User: I have a target, the CRISPR system Cms protein Csm2 from Butyricicoccus (possibly one domain of it), and a starting nanobody to set against it.
Target sequence: MTYNSYGNRSSRPQRNDRSGPRYDRKEQSSAVPEIKPLDVPEDYVDAAEQVMKHLGQPDRQNPSRLRFSITTSKIRNILTLVSDIYNVESRRTAETMLPESNAKLQMLRIRILYEAGRDERDVKPFVEKSKLLEYIKGIQMNREKFIQFAHYMEALVAYHRYYGGRD
Starting nanobody sequence: QVQLQESGGGLVQPGGSLRLSCAASGTILSIFVNGWYRQAPGKERELVASILSTGITIYAESVEGRFTISRDNVKNTLYLQMNSLKPEDTAMYYCRDFLTGSWGQGTQVTVSS

Co-folded model of the target and the binder:
């Protein structure tokens, strides 16, 4: 019949039994977030601080600090690509990024997806809370928007360290 | 990869001043070399100060108002001016390149009465 089909036909309120063999329609929620292009905010330093405060847990041995499970080593491949593009684009004054820089920016998007997908405990929450994919999508070859994104990444790393984050 | 080298440490009296330097030979300091750290005996390394490429500074509460971080991109050097030094500032001081995970060798600051 329907997909709950032959398994749901004539069914009572489906016992909320996760061992049931049916598809769970909740997993296909229409609320799956779409990655929207965004601009890095002008108050990006404050935004970076709030991201790190959200990701950190209180440190009982040092109340002025946080504990983080996310480390810079877990995002180092992301930071490397940002630095590589920044070294080229920060020395230019053109409005538009070089095609080679944009190719690396697309590699950065793939790298972020890969790192988040394989570390759902630490890297995925970092990527989502910091809105890296949204900000990257907003660059659209605009050199100054990439520069602002790189400065935002710098601020994220700085606040991670300020609050006691580790490699 | 280029090594970072800290210098400018030493023995000073309480209330004294020192200026630390962190340099990288042969290349531009990465955007991710932007902070000074310290480690006192028996403690973990802690951030003392950071300076972003836009000039915005971040200080640990314990040093704010006494320490000043700066960066000279012509000389490829990161500085920490330390004033009004206290015995609690006694530590090995480091800079770090987050891109490579490299630390410098450190420079000792000792503040004793």
């Amino acid at each position: 019949m329907t997909y709950n089909s032959y398994g749901n036909r004539s069914s009572r309120p489906q016992r909320n039994d996760r061992s049931g063999p049916r598809y769970d329609r909740k997993e296909q929620s229409s609320a799956v977030p779409e990655i929207k292009p965004l601009d890095v905010p002008e108050d990006y330093v404050d935004a970076a601080e709030q991201v790190m405060k959200h990701l950190g847990q209180p440190d009982r041995q040092n109340p002025s600090r946080l504990r983080f499970s996310i480390t810079t080593s877990k995002i180092r491949n992301i930071l490397t690509l940002v630095s590589d593009i920044y070294n080229v684009e920060s020395r230019r004054t053109a409005e538009t990024m070089l095609p080679e820089s944009n190719a690396k920016l697309q590699m950065l998007r793939i790298r972020i997806l890969y790192e988040a997908g394989r570390d759902e405990r630490d890297v995925k929450p970092f990527v989502e809370k910091s809105k890296l994919l949204e900000y990257i999508k907003g660059i659209q070859m605009n050199r100054e928007k990439f520069i602002q994104f790189a400065h935002y990444m710098e601020a994220l790393v700085a606040y991670h360290r300020y609050y006691g984050g580790r490699d | 990869q280029v090594q970072l080298q800290e210098s400018g440490g030493g023995l000073v009296q309480p209330g004294g001043s020192l200026r630390l330097s962190c340099a990288a030979s042969g290349t531009i300091l990465s955007i991710f070399v932007n902070g000074w750290y310290r480690q006192a005996p028996g403690k973990e390394r802690e951030l003392v100060a950071s300076i972003l490429s836009t000039g915005i500074t971040i200080y640990a509460e314990s040093v704010e108002g006494r320490f000043t971080i700066s960066r000279d991109n012509v000389k490829n050097t990161l500085y920490l001016q330390m004033n009004s030094l206290k015995p609690e500032d006694t530590a090995m001081y480091y800079c770090r390149d987050f891109l490579t995970g490299s630390w410098g060798q450190g420079t000792q600051v000792t503040v004793s009465s």
Where does the nanobody sit, and how far can I trust what follows?

Reply: Everything here, structures and outcomes alike, is computed; nothing has been measured, and whether any of these designs really binds is unknown. Residues are numbered sequentially along each chain, so the nanobody numbers may differ from standard antibody schemes.

The modelled site is mostly helical. One stretch of the target runs from T72 to R91, another from H151 to Y162, with Y44 and V45 at one edge and the loop residues R166 and D167 at another. It mixes greasy patches (L79, V157, Y159, Y162) with charge: E154 is acidic, R76 and R161 are basic. In the starting nanobody, CDR1 places I31 and F32 on the helices, and N34 hydrogen-bonds to the target's E154. In CDR2, L52 packs on E154 and A155, S53 hydrogen-bonds to H151 and E154, and I58 packs on Y159 and Y162. In CDR3, F98 and L99 cover V157, R161, L79, T80 and S83, while R96 pairs with D167. Each trial below is compared with the reference, meaning the best predicted design so far.

User: Trial 1 is S50K, at the start of CDR2. Does S50K leave binding intact?

Reply: No, it is predicted to impair binding, so the starting design stays the reference. S50 is a small side chain that only grazes the target's A158. With K50, the model gives no dependable placement, so there are no new contacts to read. A likely reason is size and charge: lysine is long and positive, and the target's R161, also positive, is nearby.

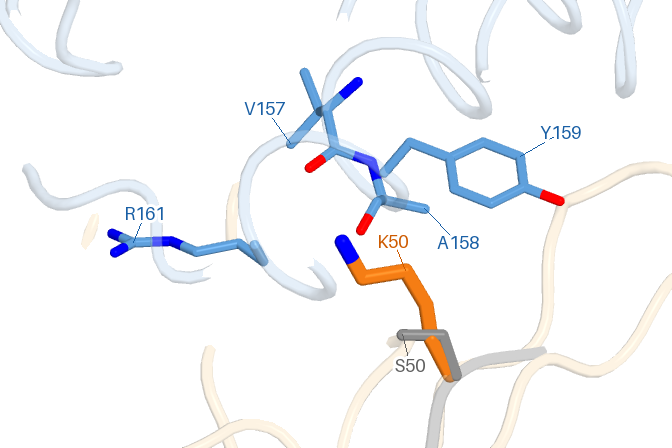
S50K laid onto the earlier design's pose, with the old side chain in gray, the new one in orange and the target's V157, A158, Y159 and R161 in blue. In every panel, a dashed line is a polar contact in that particular model; some don't hold up in repeat predictions, and the text doesn't count them.

User: Trial 2 is I56A, further along CDR2. Does I56A weaken or strengthen binding to the target?

Reply: Neither, by prediction; it holds about steady, and the reference is unchanged. I56 packs on the target's V45 at the rim of the site, and A56 has no lasting contact. Nearby, S53 swaps its hydrogen bond to H151 for packing on it, and T54 now packs on Y44. The I56 contact probably contributes little, since trimming it away costs so little.

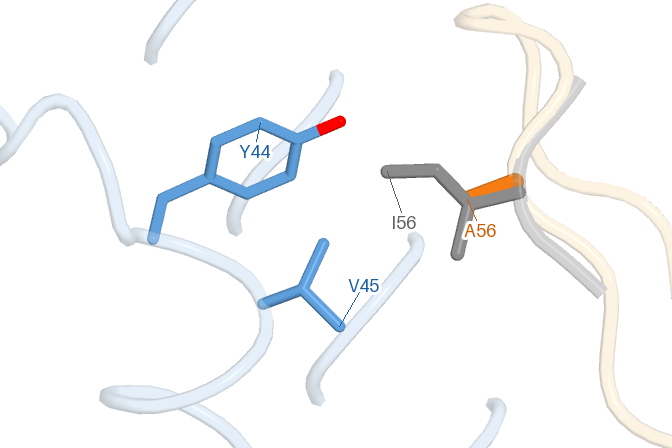
I56A beside the target's Y44 and V45.

User: Trial 3 makes two changes together, F32I in CDR1 and S53Y in CDR2. Do they improve complementarity at the interface with the target?

Reply: No, binding is expected to worsen, and the starting design remains the reference. F32 packs on the target's L79, S83, E154 and V157, and S53 hydrogen-bonds to H151 and E154. Neither new side chain is placed dependably. Isoleucine lacks the aromatic ring and tyrosine is far bulkier than serine, so either change could be responsible; the pair can't say which.

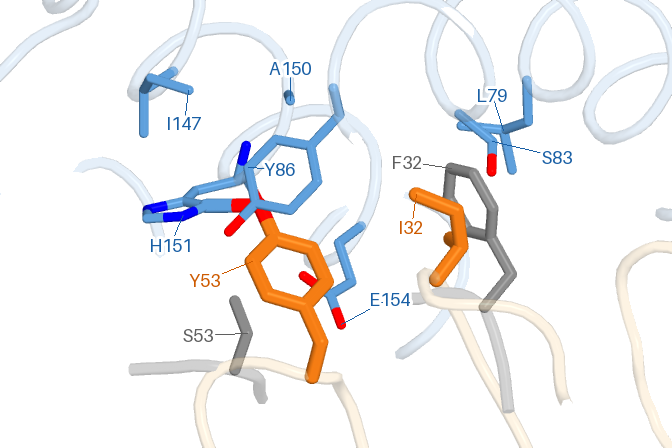
F32I and S53Y near the target's L79, S83, Y86, I147, A150, H151 and E154.

User: Trial 4 is G101D, in CDR3. Does G101D leave binding intact?

Reply: Yes, and it is predicted to improve it by a large margin, so the G101D design becomes the reference. G101 has no side chain to offer and only brushes the target's R76. D101 packs on R76 and forms a salt bridge with it, though it also sits near D167, which carries the same negative charge. Elsewhere, F32 now reaches Y86, and V33 packs on E154 and hydrogen-bonds to it through its backbone; S53 loses its hydrogen bond to H151, and I56 loses V45. The simplest inference is attraction of opposite charges: an acid now faces a basic residue that had no partner there.

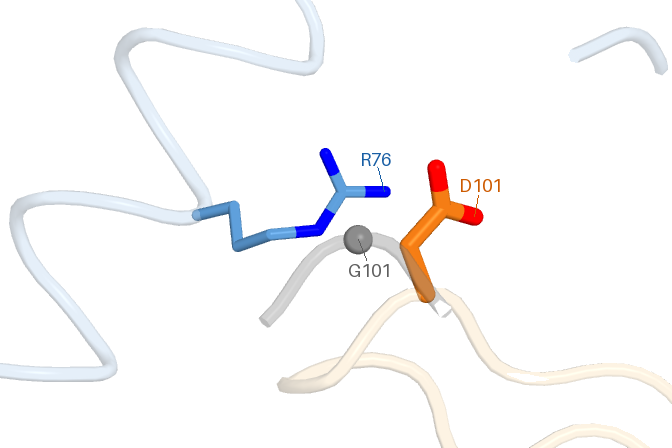
G101D facing the target's R76.

User: Trial 5 pairs F98L with L99D, both in CDR3. Do they weaken or strengthen binding to the target?

Reply: They are predicted to weaken it, badly, and the G101D design stays the reference. There, F98 packs on the target's T72, R76, L79, V157 and R161, and its backbone hydrogen-bonds to R76. L98 keeps only the packing on T72 and V157. L99 packs on L79, whereas D99 hydrogen-bonds to S83 instead. The pair gives up much of its greasy contact, which probably matters, but the share of each change can't be separated.

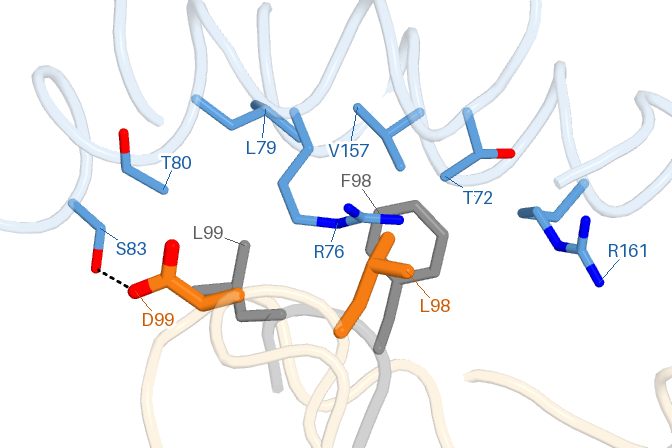
F98L and L99D near the target's T72, R76, L79, T80, S83, V157 and R161.

User: Trial 6 puts in two prolines, F32P in CDR1 and I58P in CDR2. Do they improve complementarity at the interface with the target?

Reply: No, binding is predicted to be far worse, and the reference stands. F32 packs on the target's L79, S83, Y86 and E154, while I58 packs on Y159 and Y162. Neither proline has a dependable modelled position. Proline is compact and rigid, so it probably can't fill the space of either side chain, but the two effects remain tangled.

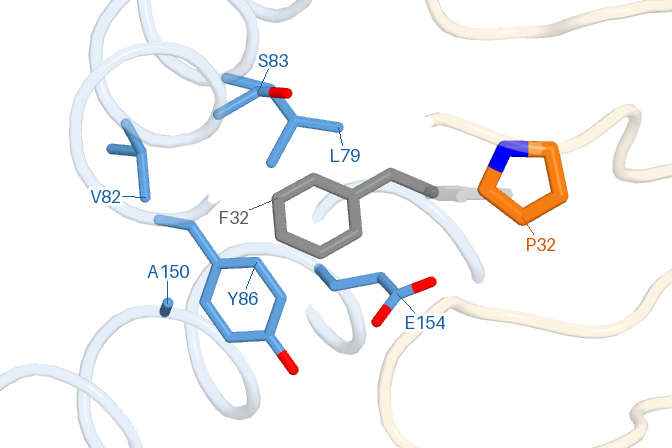
F32P laid onto the earlier design's pose, near the target's L79, V82, S83, Y86, A150 and E154.

User: Trial 7 joins two mild-looking changes in CDR2, T54S and I58L. Do they leave binding intact?

Reply: No, together they are predicted to impair it severely, so the reference is kept. S54 still packs on the target's H151, just as T54 does. L58 packs on A158 here, in place of the Y159 and Y162 contacts of I58, and S53 picks up packing on Y86. The lost tyrosine contacts may be part of the story, but they hardly account for so large a drop, and this trial can't assign blame.

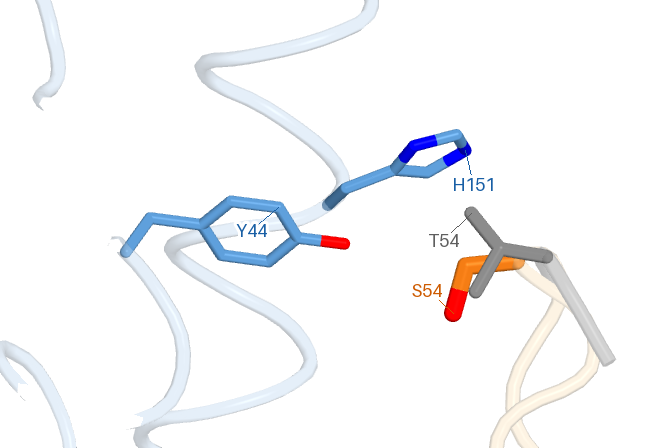
T54S beside the target's Y44 and H151.

User: Trial 8 is L52S, in the middle of CDR2. Does L52S weaken or strengthen binding to the target?

Reply: It is predicted to weaken it greatly, and the reference doesn't move. L52 packs on the target's E154 and A158, in the middle of the helical surface. S52 isn't placed with any confidence. Serine is small and polar, so it probably can't replace the greasy bulk leucine supplies there.

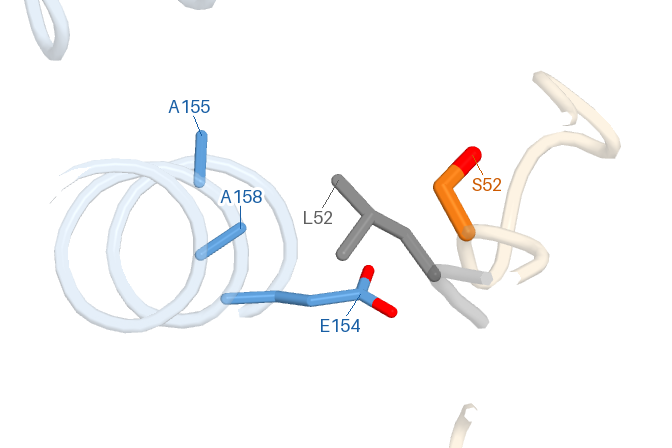
L52S near the target's E154, A155 and A158.

User: Trial 9 is L99W, in CDR3. Does L99W improve complementarity at the interface with the target?

Reply: No, binding is expected to worsen sharply, and the reference remains. L99 packs on the target's L79; W99 packs on S83 instead. The neighbours suffer too: F32 loses L79, V33 loses V157, and the backbone of F98 loses its hydrogen bond to R76. Tryptophan is greasy but much larger than leucine, so it may be too big to fit without disturbing them.

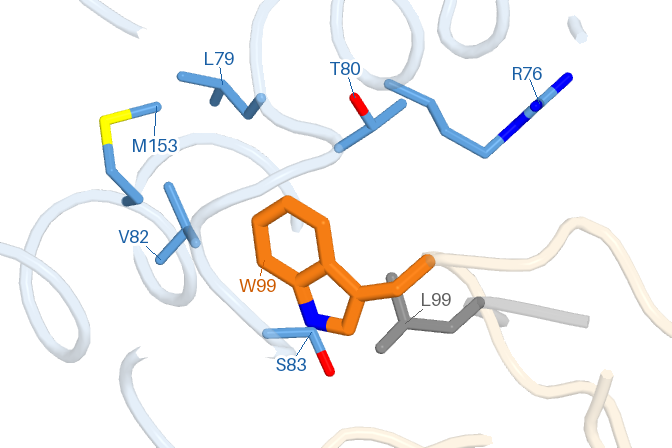
L99W near the target's R76, L79, T80, V82, S83 and M153.

User: Trial 10 is S53Y in CDR2, this time without a partner. Does S53Y leave binding intact?

Reply: No, it is predicted to impair binding heavily, and the reference holds. S53 hydrogen-bonds to the target's E154 through both its side chain and its backbone. Y53 keeps the backbone bond, loses the side-chain one and packs on Y86. The new aromatic contact evidently doesn't compensate in the prediction, perhaps because tyrosine is too large for a spot that suits serine. In this background, S53Y is harmful without any help from F32I.

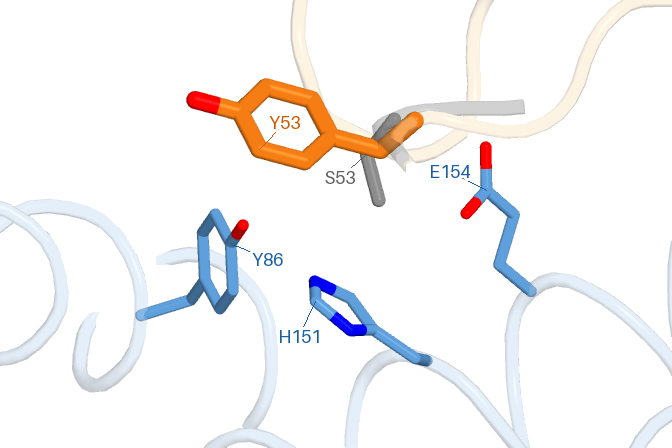
S53Y near the target's Y86, H151 and E154.

User: Trial 11 is I51N, in CDR2 next to L52. Does I51N weaken or strengthen binding to the target?

Reply: It is predicted to weaken it by a wide margin, leaving the reference as it was. I51 has only a faint contact with the target's E154, and N51 has no steady one. Around it, F32 loses Y86 and V33 loses both its packing on E154 and its backbone hydrogen bond there. In return, I28 packs on R91, I31 packs on E154 and T54 hydrogen-bonds to Y44. Position 51's own contacts don't explain so large a loss; it may act indirectly, by supporting its neighbours.

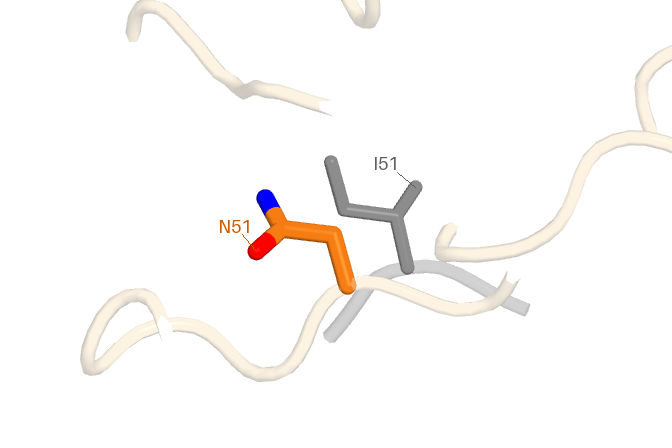
I51N, with no target residue close enough to be drawn.

User: Trial 12 is L99S, back in CDR3. Does L99S improve complementarity at the interface with the target?

Reply: No, binding is predicted to be far worse, and the reference is retained. L99 packs on the target's L79, while S99 has no dependable position. The likely reason is that serine is too small and too polar to cover a greasy leucine.

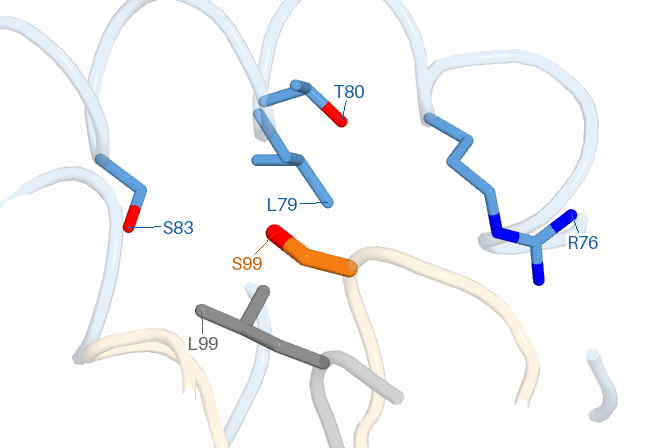
L99S near the target's R76, L79, T80 and S83.

User: Trial 13 is S53L, in CDR2. Does S53L leave binding intact?

Reply: No, the prediction is a severe loss, and the reference carries on. S53 hydrogen-bonds to the target's E154 through side chain and backbone, and the model can't settle where L53 goes. Leucine is larger than serine and can't form a side-chain hydrogen bond, which probably leaves it poorly suited to a spot beside an acid.

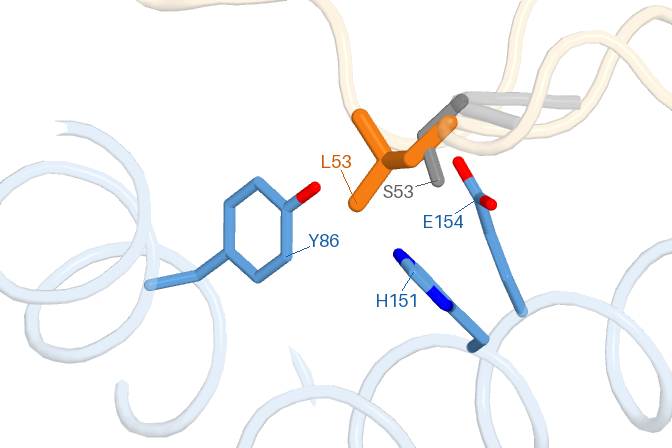
S53L near the target's Y86, H151 and E154.

User: Trial 14 is D101Y, at the CDR3 position that was glycine in the starting design. Does D101Y weaken or strengthen binding to the target?

Reply: It is predicted to weaken it greatly, so D101 stays in the reference. D101 forms a salt bridge with the target's R76. Y101 still packs on R76, also packs on S73, and its side chain hydrogen-bonds to the backbone of S73. It moves no negative charge near D167, but it can't form the salt bridge either, and that is the likeliest cost. Further away, F32 trades Y86 for V157, V33 loses its contacts with E154, I31 gains packing on E154, and T54 gains a hydrogen bond to Y44.

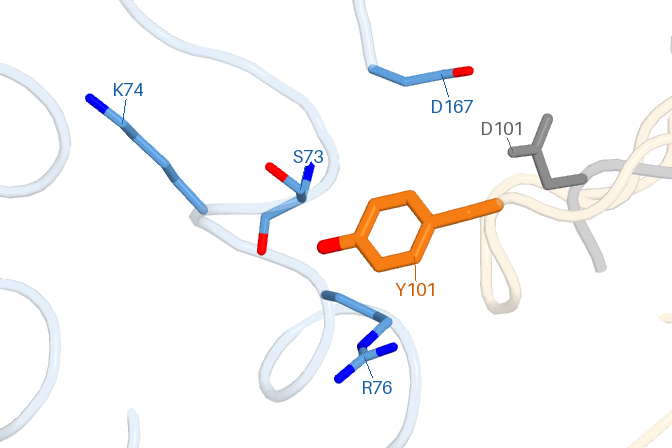
D101Y near the target's S73, K74, R76 and D167.

User: Trial 15 is I51M, in CDR2. Does I51M improve complementarity at the interface with the target?

Reply: No, binding is predicted to worsen by a large margin, and the reference is unchanged. I51 just touches the target's E154, and M51 has no steady contact. Methionine is greasy too, so loss of greasiness can't be the general explanation at this position. The contacts don't explain the result; at most, they are consistent with an indirect role for isoleucine.

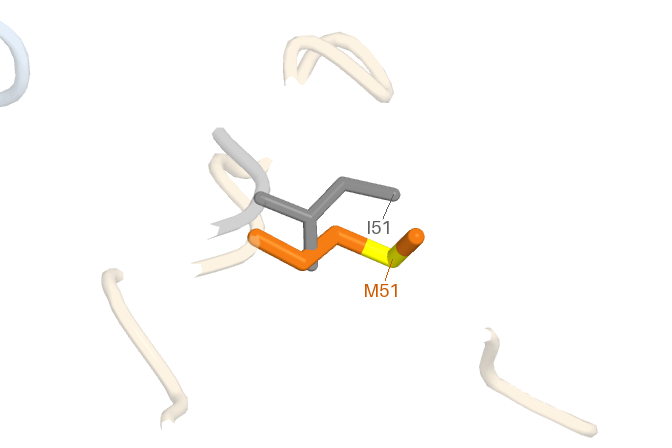
I51M, with no target residue close enough to be drawn.

User: Trial 16 is I58L, at the end of CDR2 and now without T54S. Does I58L leave binding intact?

Reply: Yes, and it is predicted to improve it, so the design with I58L and G101D becomes the reference. I58 packs on the target's Y159 and Y162; L58 keeps both and adds A158. Leucine is the same size as isoleucine but differently branched, which may let it spread over a little more of this greasy patch. The result also sheds light on trial 7, which started from the same reference: with L58 in place, T54S is what turns a predicted gain into a large loss. Because S54 kept the packing on H151, the contacts don't show why.

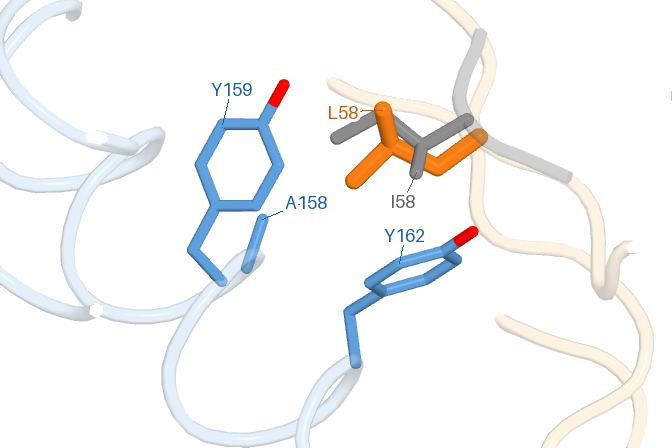
I58L on the target's A158, Y159 and Y162.

User: Trial 17 combines I28N in CDR1 with R96K in CDR3. Do they weaken or strengthen binding to the target?

Reply: They are predicted to strengthen it, and the design carrying both becomes the reference. I28 has no steady contact, and N28 only skims the target's N87 and R91. R96 forms a salt bridge with D167 but lies close to R76 and R161, which share its positive charge. K96 keeps the salt bridge and is now crowded only by R161, so reduced repulsion is a plausible reason. F32 gains V157 but loses S83 and Y86, L47 packs on R161, L52 adds A155, and the backbone of Y59 loses its hydrogen bond to Y162. The changes came together, so neither can claim the gain.

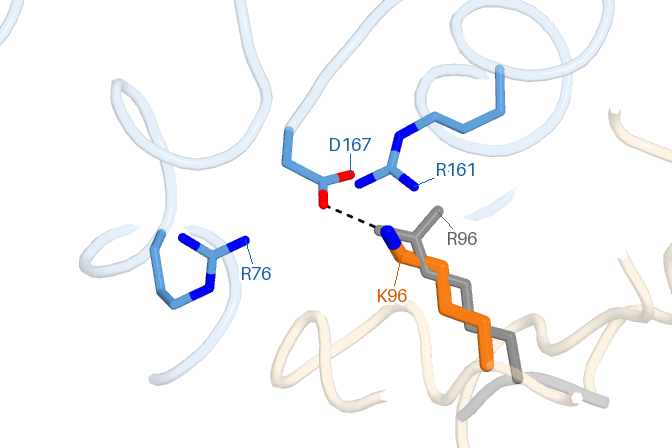
R96K near the target's R76, R161 and D167.

User: Which design is best overall, and what does this target want from a binder?

Reply: The best predicted design is the last reference, which carries I28N, I58L, R96K and G101D and is predicted to bind far better than the start.
Final nanobody sequence: QVQLQESGGGLVQPGGSLRLSCAASGTNLSIFVNGWYRQAPGKERELVASILSTGITLYAESVEGRFTISRDNVKNTLYLQMNSLKPEDTAMYYCKDFLTDSWGQGTQVTVSS

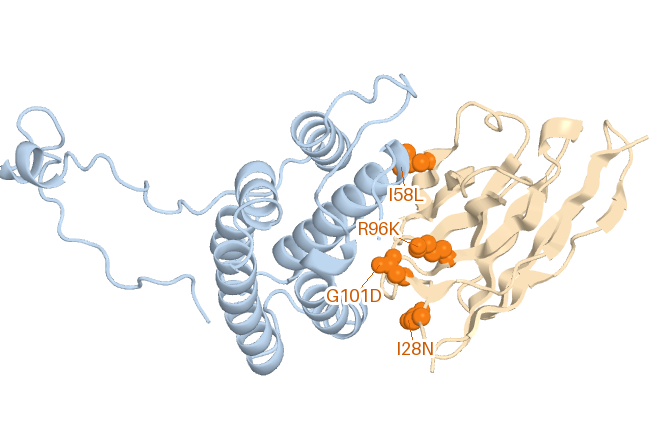
The whole final complex, with the target in pale blue, the binder in pale orange and the side chains that differ from the start as orange spheres.

The predictions favor an acid at position 101, where D101 forms salt bridges with the target's R76 and R161; glycine and tyrosine both fare much worse. Position 99 favors leucine, packed on L79 and S83: serine and tryptophan each fail alone, and aspartate fails alongside F98L. Position 52 favors a greasy side chain against E154, A155 and A158, since serine is heavily penalized.

Position 53 wants to stay small and polar beside E154, so avoid tyrosine and leucine. Position 58 favors leucine over A158, Y159 and Y162. Keep T54 and I51 as well, although the contacts don't explain why they matter. Lysine at position 50 is best avoided, while position 56 tolerates alanine.

Other lessons are less certain. F32 and F98 look valuable as aromatics over the helices, but they were changed only alongside other residues. Position 96 suits a positive charge facing D167, and lysine may ease the crowding near R76, though I28N arrived with it. In short, the predictions favor a greasy core of fitted side chains, a small polar residue at E154, and charges placed opposite their partners.